Engineer: What are we designing against, and how does the starting binder sit on it?

Analyst: The target is a heavy-metal-associated domain protein from Chloroflexota, a type of domain known for binding metal ions through a pair of cysteines.

Target sequence: MESKTFKVPNMTCNGCVSTVRSEIEQLAGIVNVDINKPAQLVTVEWNTPASWDLIEKALIEIEYAPEEA

Starting binder, 78 residues: SRLRREIAIVEIKLAITRRIRGGIEEKLFELENREPKSERDEREKDREIERLMRKHEKVLTIQKTLKRILRILKILLA

The two are predicted to dock like this:
Amino acid sequence: MESKTFKVPNMTCNGCVSTVRSEIEQLAGIVNVDINKPAQLVTVEWNTPASWDLIEKALIEIEYAPEEA
Amino acid sequence: SRLRREIAIVEIKLAITRRIRGGIEEKLFELENREPKSERDEREKDREIERLMRKHEKVLTIQKTLKRILRILKILLA
């Protein structure tokens, strides 16, 4: 199981949080998604077939590109 | 072919759905960060936020369903 914490600066509303969570959770292999909206931080835990490349790509596609925390 | 046409239609619907989602999120951002002018304005703002959040939930469900359909169609084409 792998884990990463990253920042999503565009995540500025409750609907925005719902979109980010939904997009990540749709990926196969996602174990947990924890979101701290005030800090704009997302922590994701996953196994294969999920990967960081897939998570990042999914978020970029919906205009919620991740940054280093 | 019929499968290719169906895939193209679903992709168009997905693009539209994503634009609608983005528009709702823009409105939600504006309402959540706007300072209320009065108690009445605050209640009207809160009601509009609730309406938009309900619509947003439906839009996310539609997007999820369209993505599932697209995956199935692409498997059938392969």

The binder lays two helices against the target. On the first, Glu25 packs on the target's Cys16 and Tyr64 and hydrogen-bonds to Thr19 and Tyr64, while Glu32 makes a salt bridge with Lys37 and hydrogen-bonds to the backbone of Asn14. On the second, His56 meets Gly15 and Thr19, Leu60 packs on Ser18 and Thr19, and Lys67 pairs with Glu23. All structures and binding effects discussed here are computed predictions, not laboratory results.

Engineer: The first round combines p.Glu32Leu/p.Leu60Val. Glu32 is the residue facing Lys37, and Leu60 is on the second helix. What happens?

Analyst: The double mutant is far less likely to bind, by the model, so the starting design stays the best design so far. The complex no longer settles into a confident position, so no new contacts can be read. Leucine cannot keep the charge pairing with Lys37, which may be part of the reason, but the two mutations are not separated here.

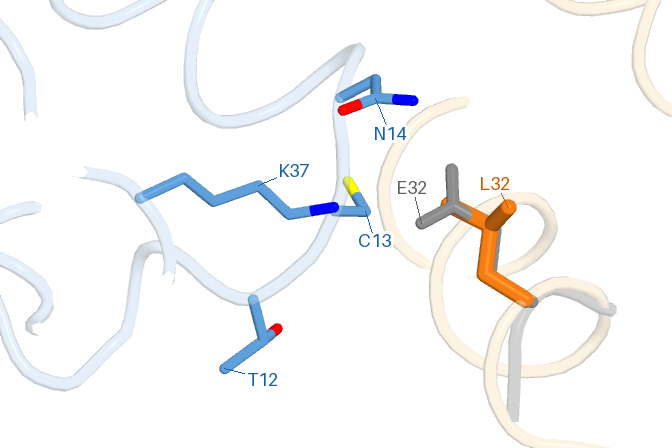
Close-up of p.Glu32Leu laid onto the earlier design's pose, with the old side chain gray, the new one orange, and the target's Thr12, Cys13, Asn14 and Lys37 blue. Here and below, any dashes link polar atoms that lie close in one sampled model; some don't hold up in repeat predictions, and the text doesn't count them.

Engineer: Next is p.Glu32Asn alone, which keeps a polar side chain at that position but removes the charge.

Analyst: It is expected to be a far weaker binder, and it is not carried forward. Again the model finds no reliable placement. With only one mutation, the loss belongs to position 32: asparagine is polar but neutral, so it probably cannot replace the acid opposite Lys37.

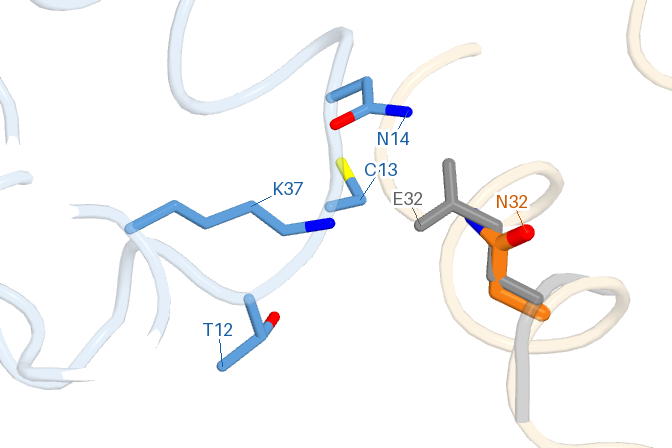
Close-up of p.Glu32Asn laid onto the earlier design's pose, with the target's Thr12, Cys13, Asn14 and Lys37.

Engineer: Now the second helix. p.Lys64Asp reverses the charge of a residue whose side chain lies against the target's Gln26.

Analyst: The mutant is less likely to bind, by the model, and the starting design is kept. Lysine packs on Gln26, whereas aspartate hydrogen-bonds to it. That looks like a fair exchange, so the contacts don't explain the drop.

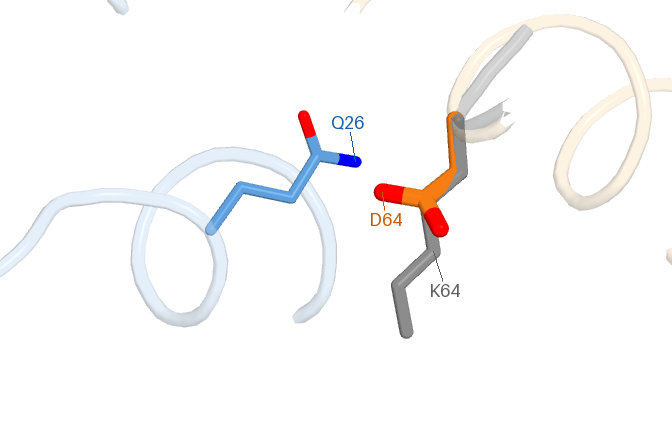
Close-up of p.Lys64Asp beside the target's Gln26.

Engineer: p.Phe29Glu replaces an aromatic residue on the first helix, packed on the target's Thr12, with an acid.

Analyst: This one is expected to be a stronger binder, and it becomes the best design so far. Glu29 itself only grazes Thr12 and Cys13, but the pose shifts: Arg18 moves its salt bridge from Glu61 to Glu63, and Arg21 now packs on Glu63 and hydrogen-bonds to its backbone. A charged side chain may simply suit this polar edge better than a greasy ring.

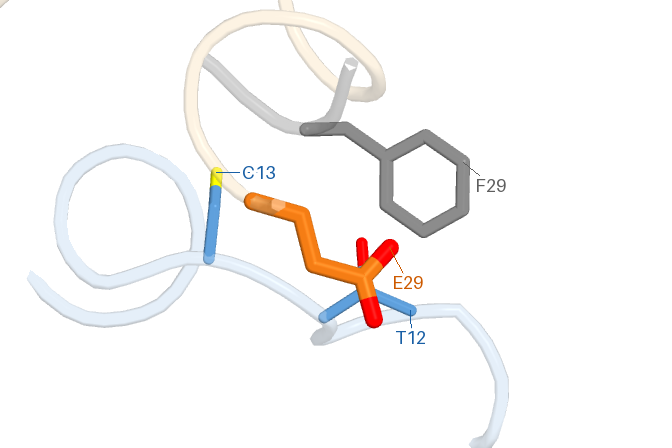
Close-up of p.Phe29Glu with the target's Thr12 and Cys13.

Engineer: The following round puts the aromatic back and adds a small change nearby: p.Gly23Ala/p.Glu29Phe. Gly23 has no steady contact with the target.

Analyst: The pair is less likely to bind, by the model, so Glu29 stays. Phe29 packs on Thr12 again, and the pose moves back, with Arg18 on Glu61 and Arg21 on Thr19. Ala23 touches nothing steadily. The result agrees with the previous round in disfavoring phenylalanine at 29, though any share due to p.Gly23Ala is unknown.

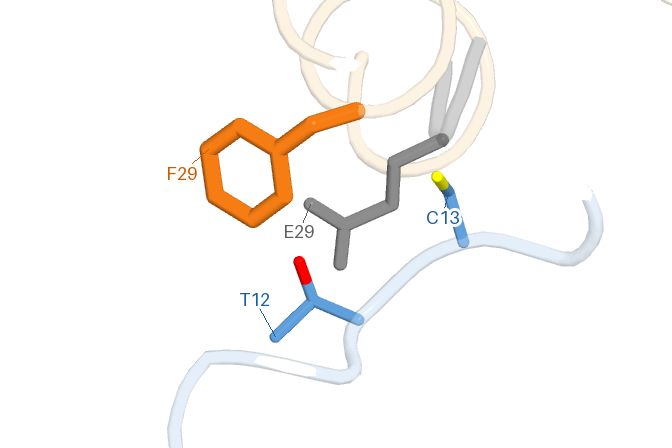
Close-up of p.Glu29Phe with the target's Thr12 and Cys13.

Engineer: p.Gly22Arg/p.Arg68Ile adds a long basic side chain on the first helix and removes one from the second. Neither original residue contacts the target steadily.

Analyst: Together they are expected to make a stronger binder, and both are carried forward. Arg22 gains a hydrogen bond to Tyr64, while Ile68 makes no steady contact. The pose also shifts, bringing Arg18 to Glu61, Arg21 onto Thr19, and Glu25 into a hydrogen bond with Thr19. Arg22's polar reach to Tyr64 is a plausible contributor, but the mutations are not tested apart.

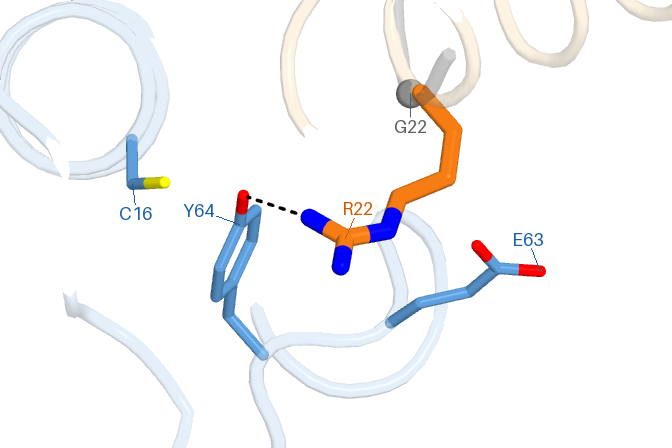
Close-up of p.Gly22Arg, the old binder laid onto the new pose, with the target's Cys16, Glu63 and Tyr64.

Engineer: Three mutations on the first helix come next: p.Arg21His/p.Glu32His/p.Asn33Tyr. Arg21 packs on Thr19 and reaches the backbone of Ile62, Glu32 holds Lys37, and Asn33 hydrogen-bonds to the backbone of Thr12.

Analyst: By the model, the triple mutant is much less likely to bind, and it is dropped. No dependable pose remains. Losing the acid opposite Lys37 fits the earlier results at position 32, but the separate shares of the three can't be told.

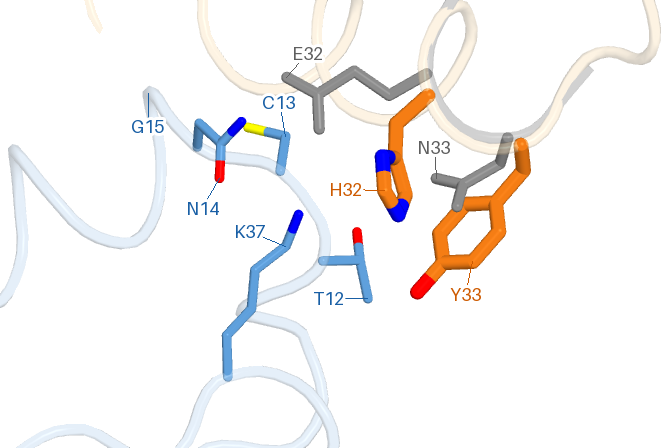
Close-up of p.Glu32His and p.Asn33Tyr laid onto the earlier design's pose, with the target's Thr12, Cys13, Asn14, Gly15 and Lys37.

Engineer: What about p.Glu25Lys/p.Glu32Lys/p.Asn33Asp? Two acids become bases, and the asparagine becomes an acid.

Analyst: A far weaker binder is expected, and the best design so far is unchanged. The predicted placement is lost once more. Lys32 would set like charge against the target's Lys37, a likely problem, though the mutations at 25 and 33 may matter as well.

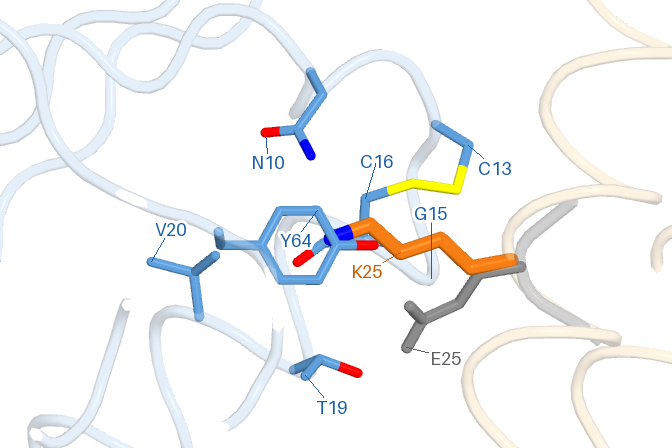
Close-up of p.Glu25Lys laid onto the earlier design's pose, with the target's Asn10, Cys13, Gly15, Cys16, Thr19, Val20 and Tyr64.

Engineer: p.Arg21Gln/p.Arg22Met/p.Leu60Met trades two arginines on the first helix for neutral residues, and swaps one hydrophobic side chain for another on the second.

Analyst: The combination is far less likely to bind, by the model, and is set aside. Gln21 only brushes Thr19, Met22 packs on Glu63 instead of hydrogen-bonding to Tyr64, and Met60 moves from Ser18 to Thr19. Arg18 also loses its salt bridge with Glu61, and Glu29 its packing on Cys13 and Cys16. Fewer polar contacts may explain the fall, but no single mutation can be blamed.

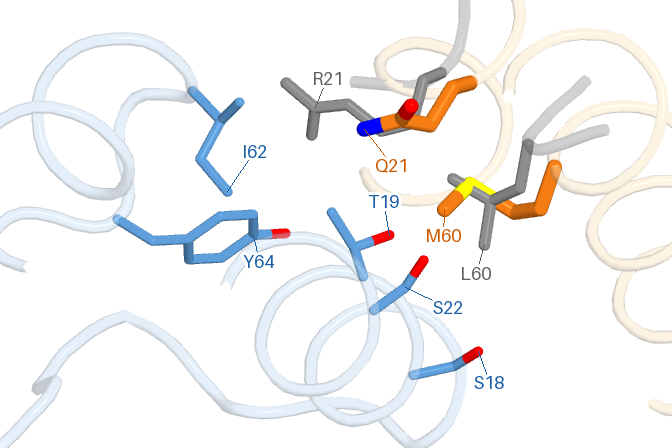
Close-up of p.Arg21Gln and p.Leu60Met with the target's Ser18, Thr19, Ser22, Ile62 and Tyr64.

Engineer: p.Arg21Gln returns with different partners: p.Arg21Gln/p.Glu42Arg/p.Leu60Gln. Glu42 sits on the second helix, without steady contact with the target.

Analyst: This version is expected to be a stronger binder and becomes the best design so far, with all three mutations kept. Gln21 hydrogen-bonds to Thr19, and Gln60 hydrogen-bonds to both the side chain and the backbone of Ser18, where leucine only packed. Arg42 still touches nothing steadily, and Gln63 loses a hydrogen bond to Glu23. A polar residue facing Ser18 seems a sensible match, but the credit is shared.

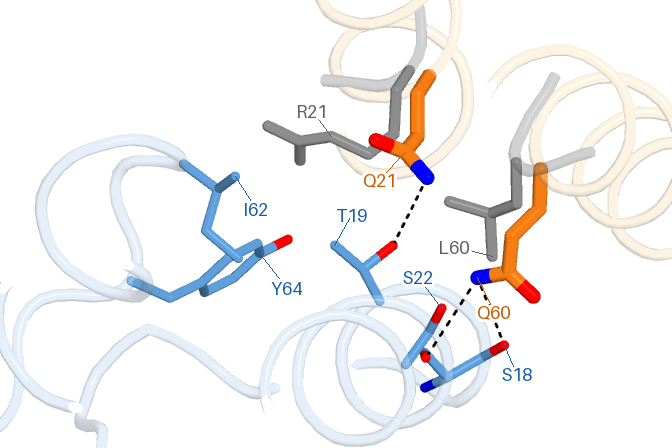
Close-up of p.Arg21Gln and p.Leu60Gln with the target's Ser18, Thr19, Ser22, Ile62 and Tyr64.

Engineer: Then p.Glu25Ser, alone. Glu25 packs on Cys16 and Tyr64 and hydrogen-bonds to Thr19 and Tyr64.

Analyst: Much less likely to bind, by the model; Glu25 stays. The confident pose disappears. Serine is polar but much smaller, so it probably cannot span the same contacts.

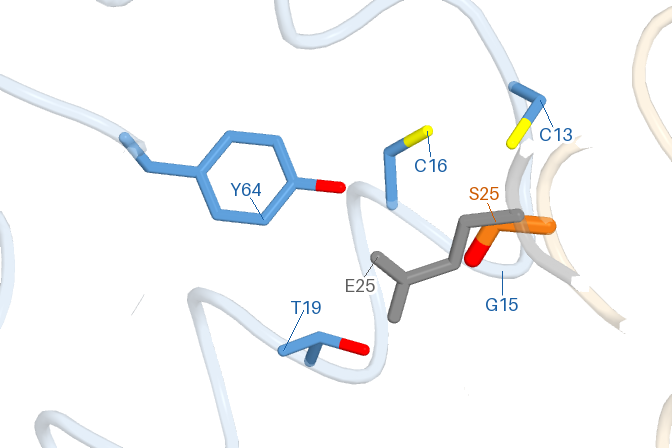
Close-up of p.Glu25Ser with the target's Cys13, Gly15, Cys16, Thr19 and Tyr64.

Engineer: p.Thr65Ile is on the second helix, at a residue with no steady contact with the target.

Analyst: Predicted binding is about the same, so the mutation isn't adopted. Ile65 makes no steady contact either, which fits the flat result.

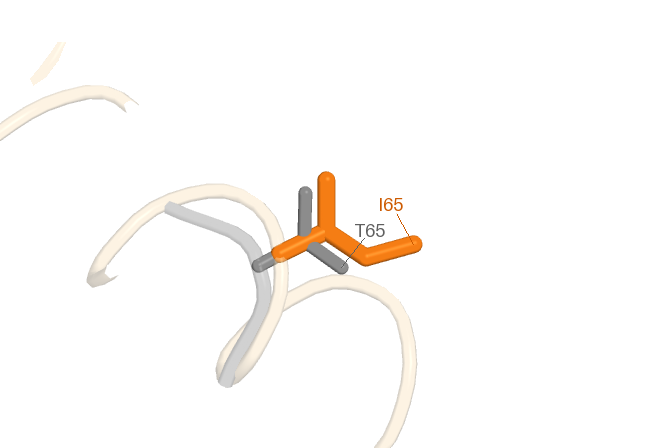
Close-up of p.Thr65Ile, with no target residue close enough to be drawn.

Engineer: p.Arg18Phe/p.Lys64Arg puts an aromatic near the start of the first helix and exchanges one base for another on the second. In the current pose, Arg18 only grazes Ile62, and Lys64 only grazes Ser22 and Gln26.

Analyst: The double mutant is expected to be a weaker binder and is not kept. Phe18 does pack on Ile62, and Arg64 touches its neighbors as lightly as lysine did. However, Gln21 loses its hydrogen bond to Thr19, which may outweigh the added hydrophobic contact.

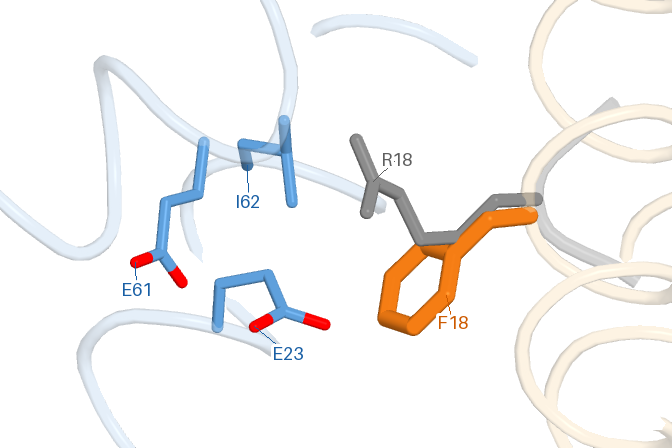
Close-up of p.Arg18Phe with the target's Glu23, Glu61 and Ile62.

Engineer: p.Arg22Gln/p.Glu25Gln neutralizes two charged residues that both hydrogen-bond to Tyr64.

Analyst: The model makes this pair far less likely to bind, and the best design so far stands. No trustworthy pose survives. Glutamine is close to glutamate in size, so the missing charge at 25 may matter, but Arg22 changes too.

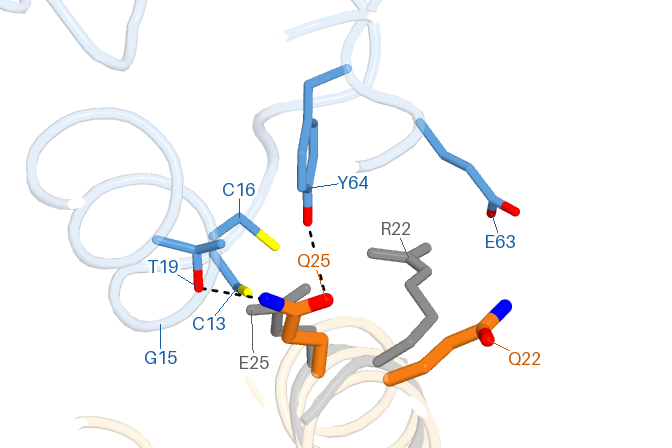
Close-up of p.Arg22Gln and p.Glu25Gln with the target's Cys13, Gly15, Cys16, Thr19, Glu63 and Tyr64.

Engineer: Back to position 29 with p.Glu29Leu. The glutamate now packs on Cys13 and Cys16.

Analyst: It is expected to be a far weaker binder, so Glu29 remains. Leu29 barely meets Thr12 and Cys13. Nearby, Glu32 stops packing on Asn14, and Asn33 loses its hydrogen bond to the backbone of Thr12. As with phenylalanine, a hydrophobic side chain appears to suit this spot poorly.

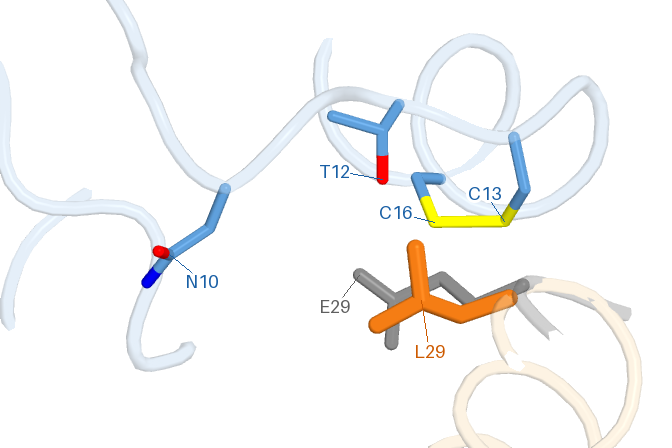
Close-up of p.Glu29Leu with the target's Asn10, Thr12, Cys13 and Cys16.

Engineer: p.Arg18Phe/p.Gln21Val/p.Lys67Leu makes three polar positions hydrophobic. Lys67 pairs with Glu23 and hydrogen-bonds to Gln26.

Analyst: The triple mutant is much less likely to bind, by the model, and is rejected. The pose is no longer confident. Leucine cannot pair with Glu23, and valine cannot hydrogen-bond through its side chain to Thr19; either loss could contribute.

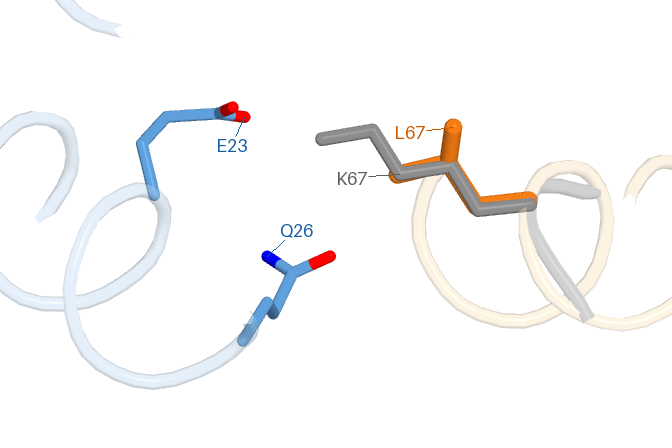
Close-up of p.Lys67Leu laid onto the earlier design's pose, with the target's Glu23 and Gln26.

Engineer: p.Gln21Arg/p.Lys67Ser/p.Lys74Glu restores the original arginine at 21, shortens 67 and reverses the charge at 74, which has no steady contact.

Analyst: A weaker binder is expected, and none of the three is kept. Arg21 packs on Thr19 and regains the backbone of Ile62, and Gln63 recovers its hydrogen bond to Glu23. But Ser67 only skims Gln26, and contacts with Thr12 and Asn14 thin out. The lost charge pairing with Glu23 is a reasonable suspect, not an isolated cause.

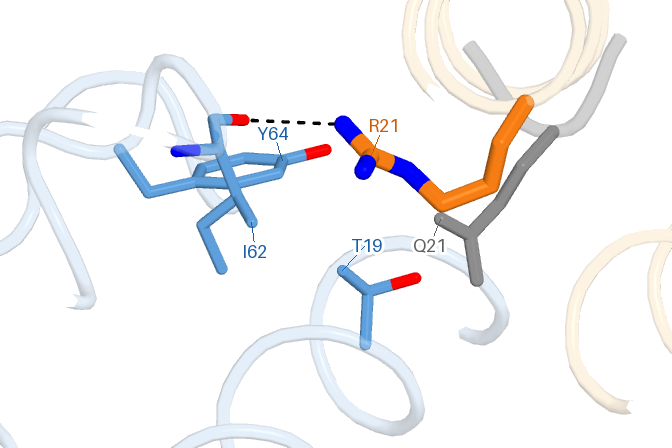
Close-up of p.Gln21Arg with the target's Thr19, Ile62 and Tyr64.

Engineer: And p.Lys67Tyr alone, an aromatic with a polar end in place of the lysine?

Analyst: It is far less likely to bind, by the model, and Lys67 stays. Tyr67 hydrogen-bonds to Glu23 and packs on Gln26, and Arg18 even forms a salt bridge with Glu23. Still, tyrosine lacks lysine's positive charge, which probably suits the acid better.

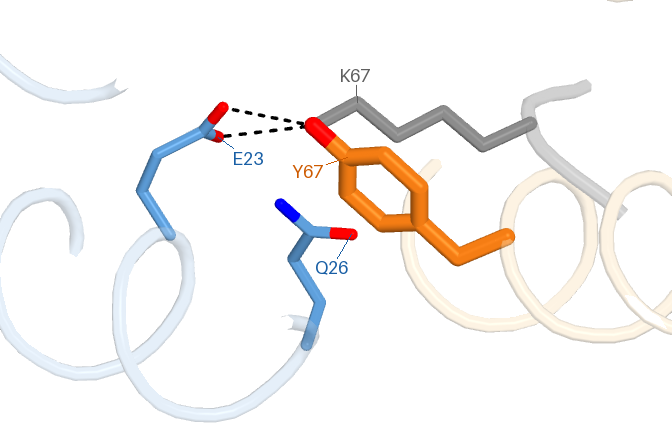
Close-up of p.Lys67Tyr with the target's Glu23 and Gln26.

Engineer: So which design finishes on top, and what does it carry?

Analyst: The best overall is the one with p.Arg21Gln/p.Gly22Arg/p.Phe29Glu/p.Glu42Arg/p.Leu60Gln/p.Arg68Ile, and it is expected to be a far stronger binder than the start.

Final sequence: SRLRREIAIVEIKLAITRRIQRGIEEKLEELENREPKSERDRREKDREIERLMRKHEKVQTIQKTLKIILRILKILLA

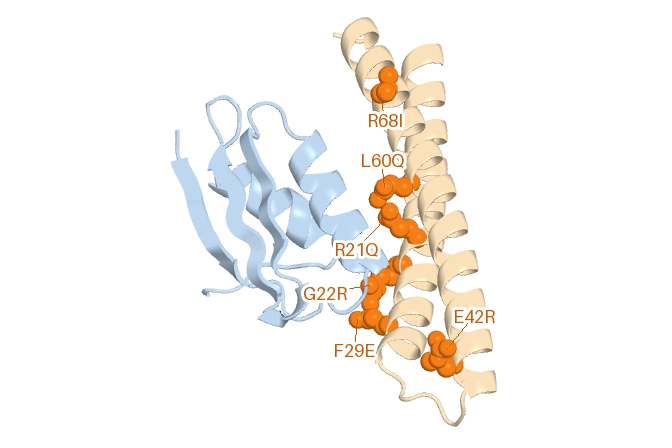
The whole final complex, target pale blue and binder pale orange, with the side chains that differ from the start as orange spheres.

Engineer: What does this target want from a binder?

Analyst: The predictions favor acids at the center of the first helix. Glu32 faces Lys37, and every replacement tried there fares far worse, with asparagine showing it alone. Glu25 serves Thr19, Cys16 and Tyr64; serine alone fails badly, while lysine and glutamine fail in combinations. At 29, glutamate is favored over phenylalanine and leucine.

On the second helix, a lysine at 67 suits Glu23. Tyrosine alone is much worse, and leucine and serine also lose, though in company. Glutamine at 60, facing Ser18, and arginine at 22, reaching Tyr64, look favorable, but each arrives with other mutations. Position 21 depends on its surroundings: glutamine appears in both a losing and a winning combination. His56, Met53 and Leu28 keep their contacts with the target but are never varied, so their importance is untested.

What to avoid is putting hydrophobic side chains where the target offers charged or polar partners, and removing the charges that face Lys37 and Glu23. New contacts alone are no guarantee: Phe18 and Tyr67 both gain some, yet the designs carrying them are predicted to bind less well.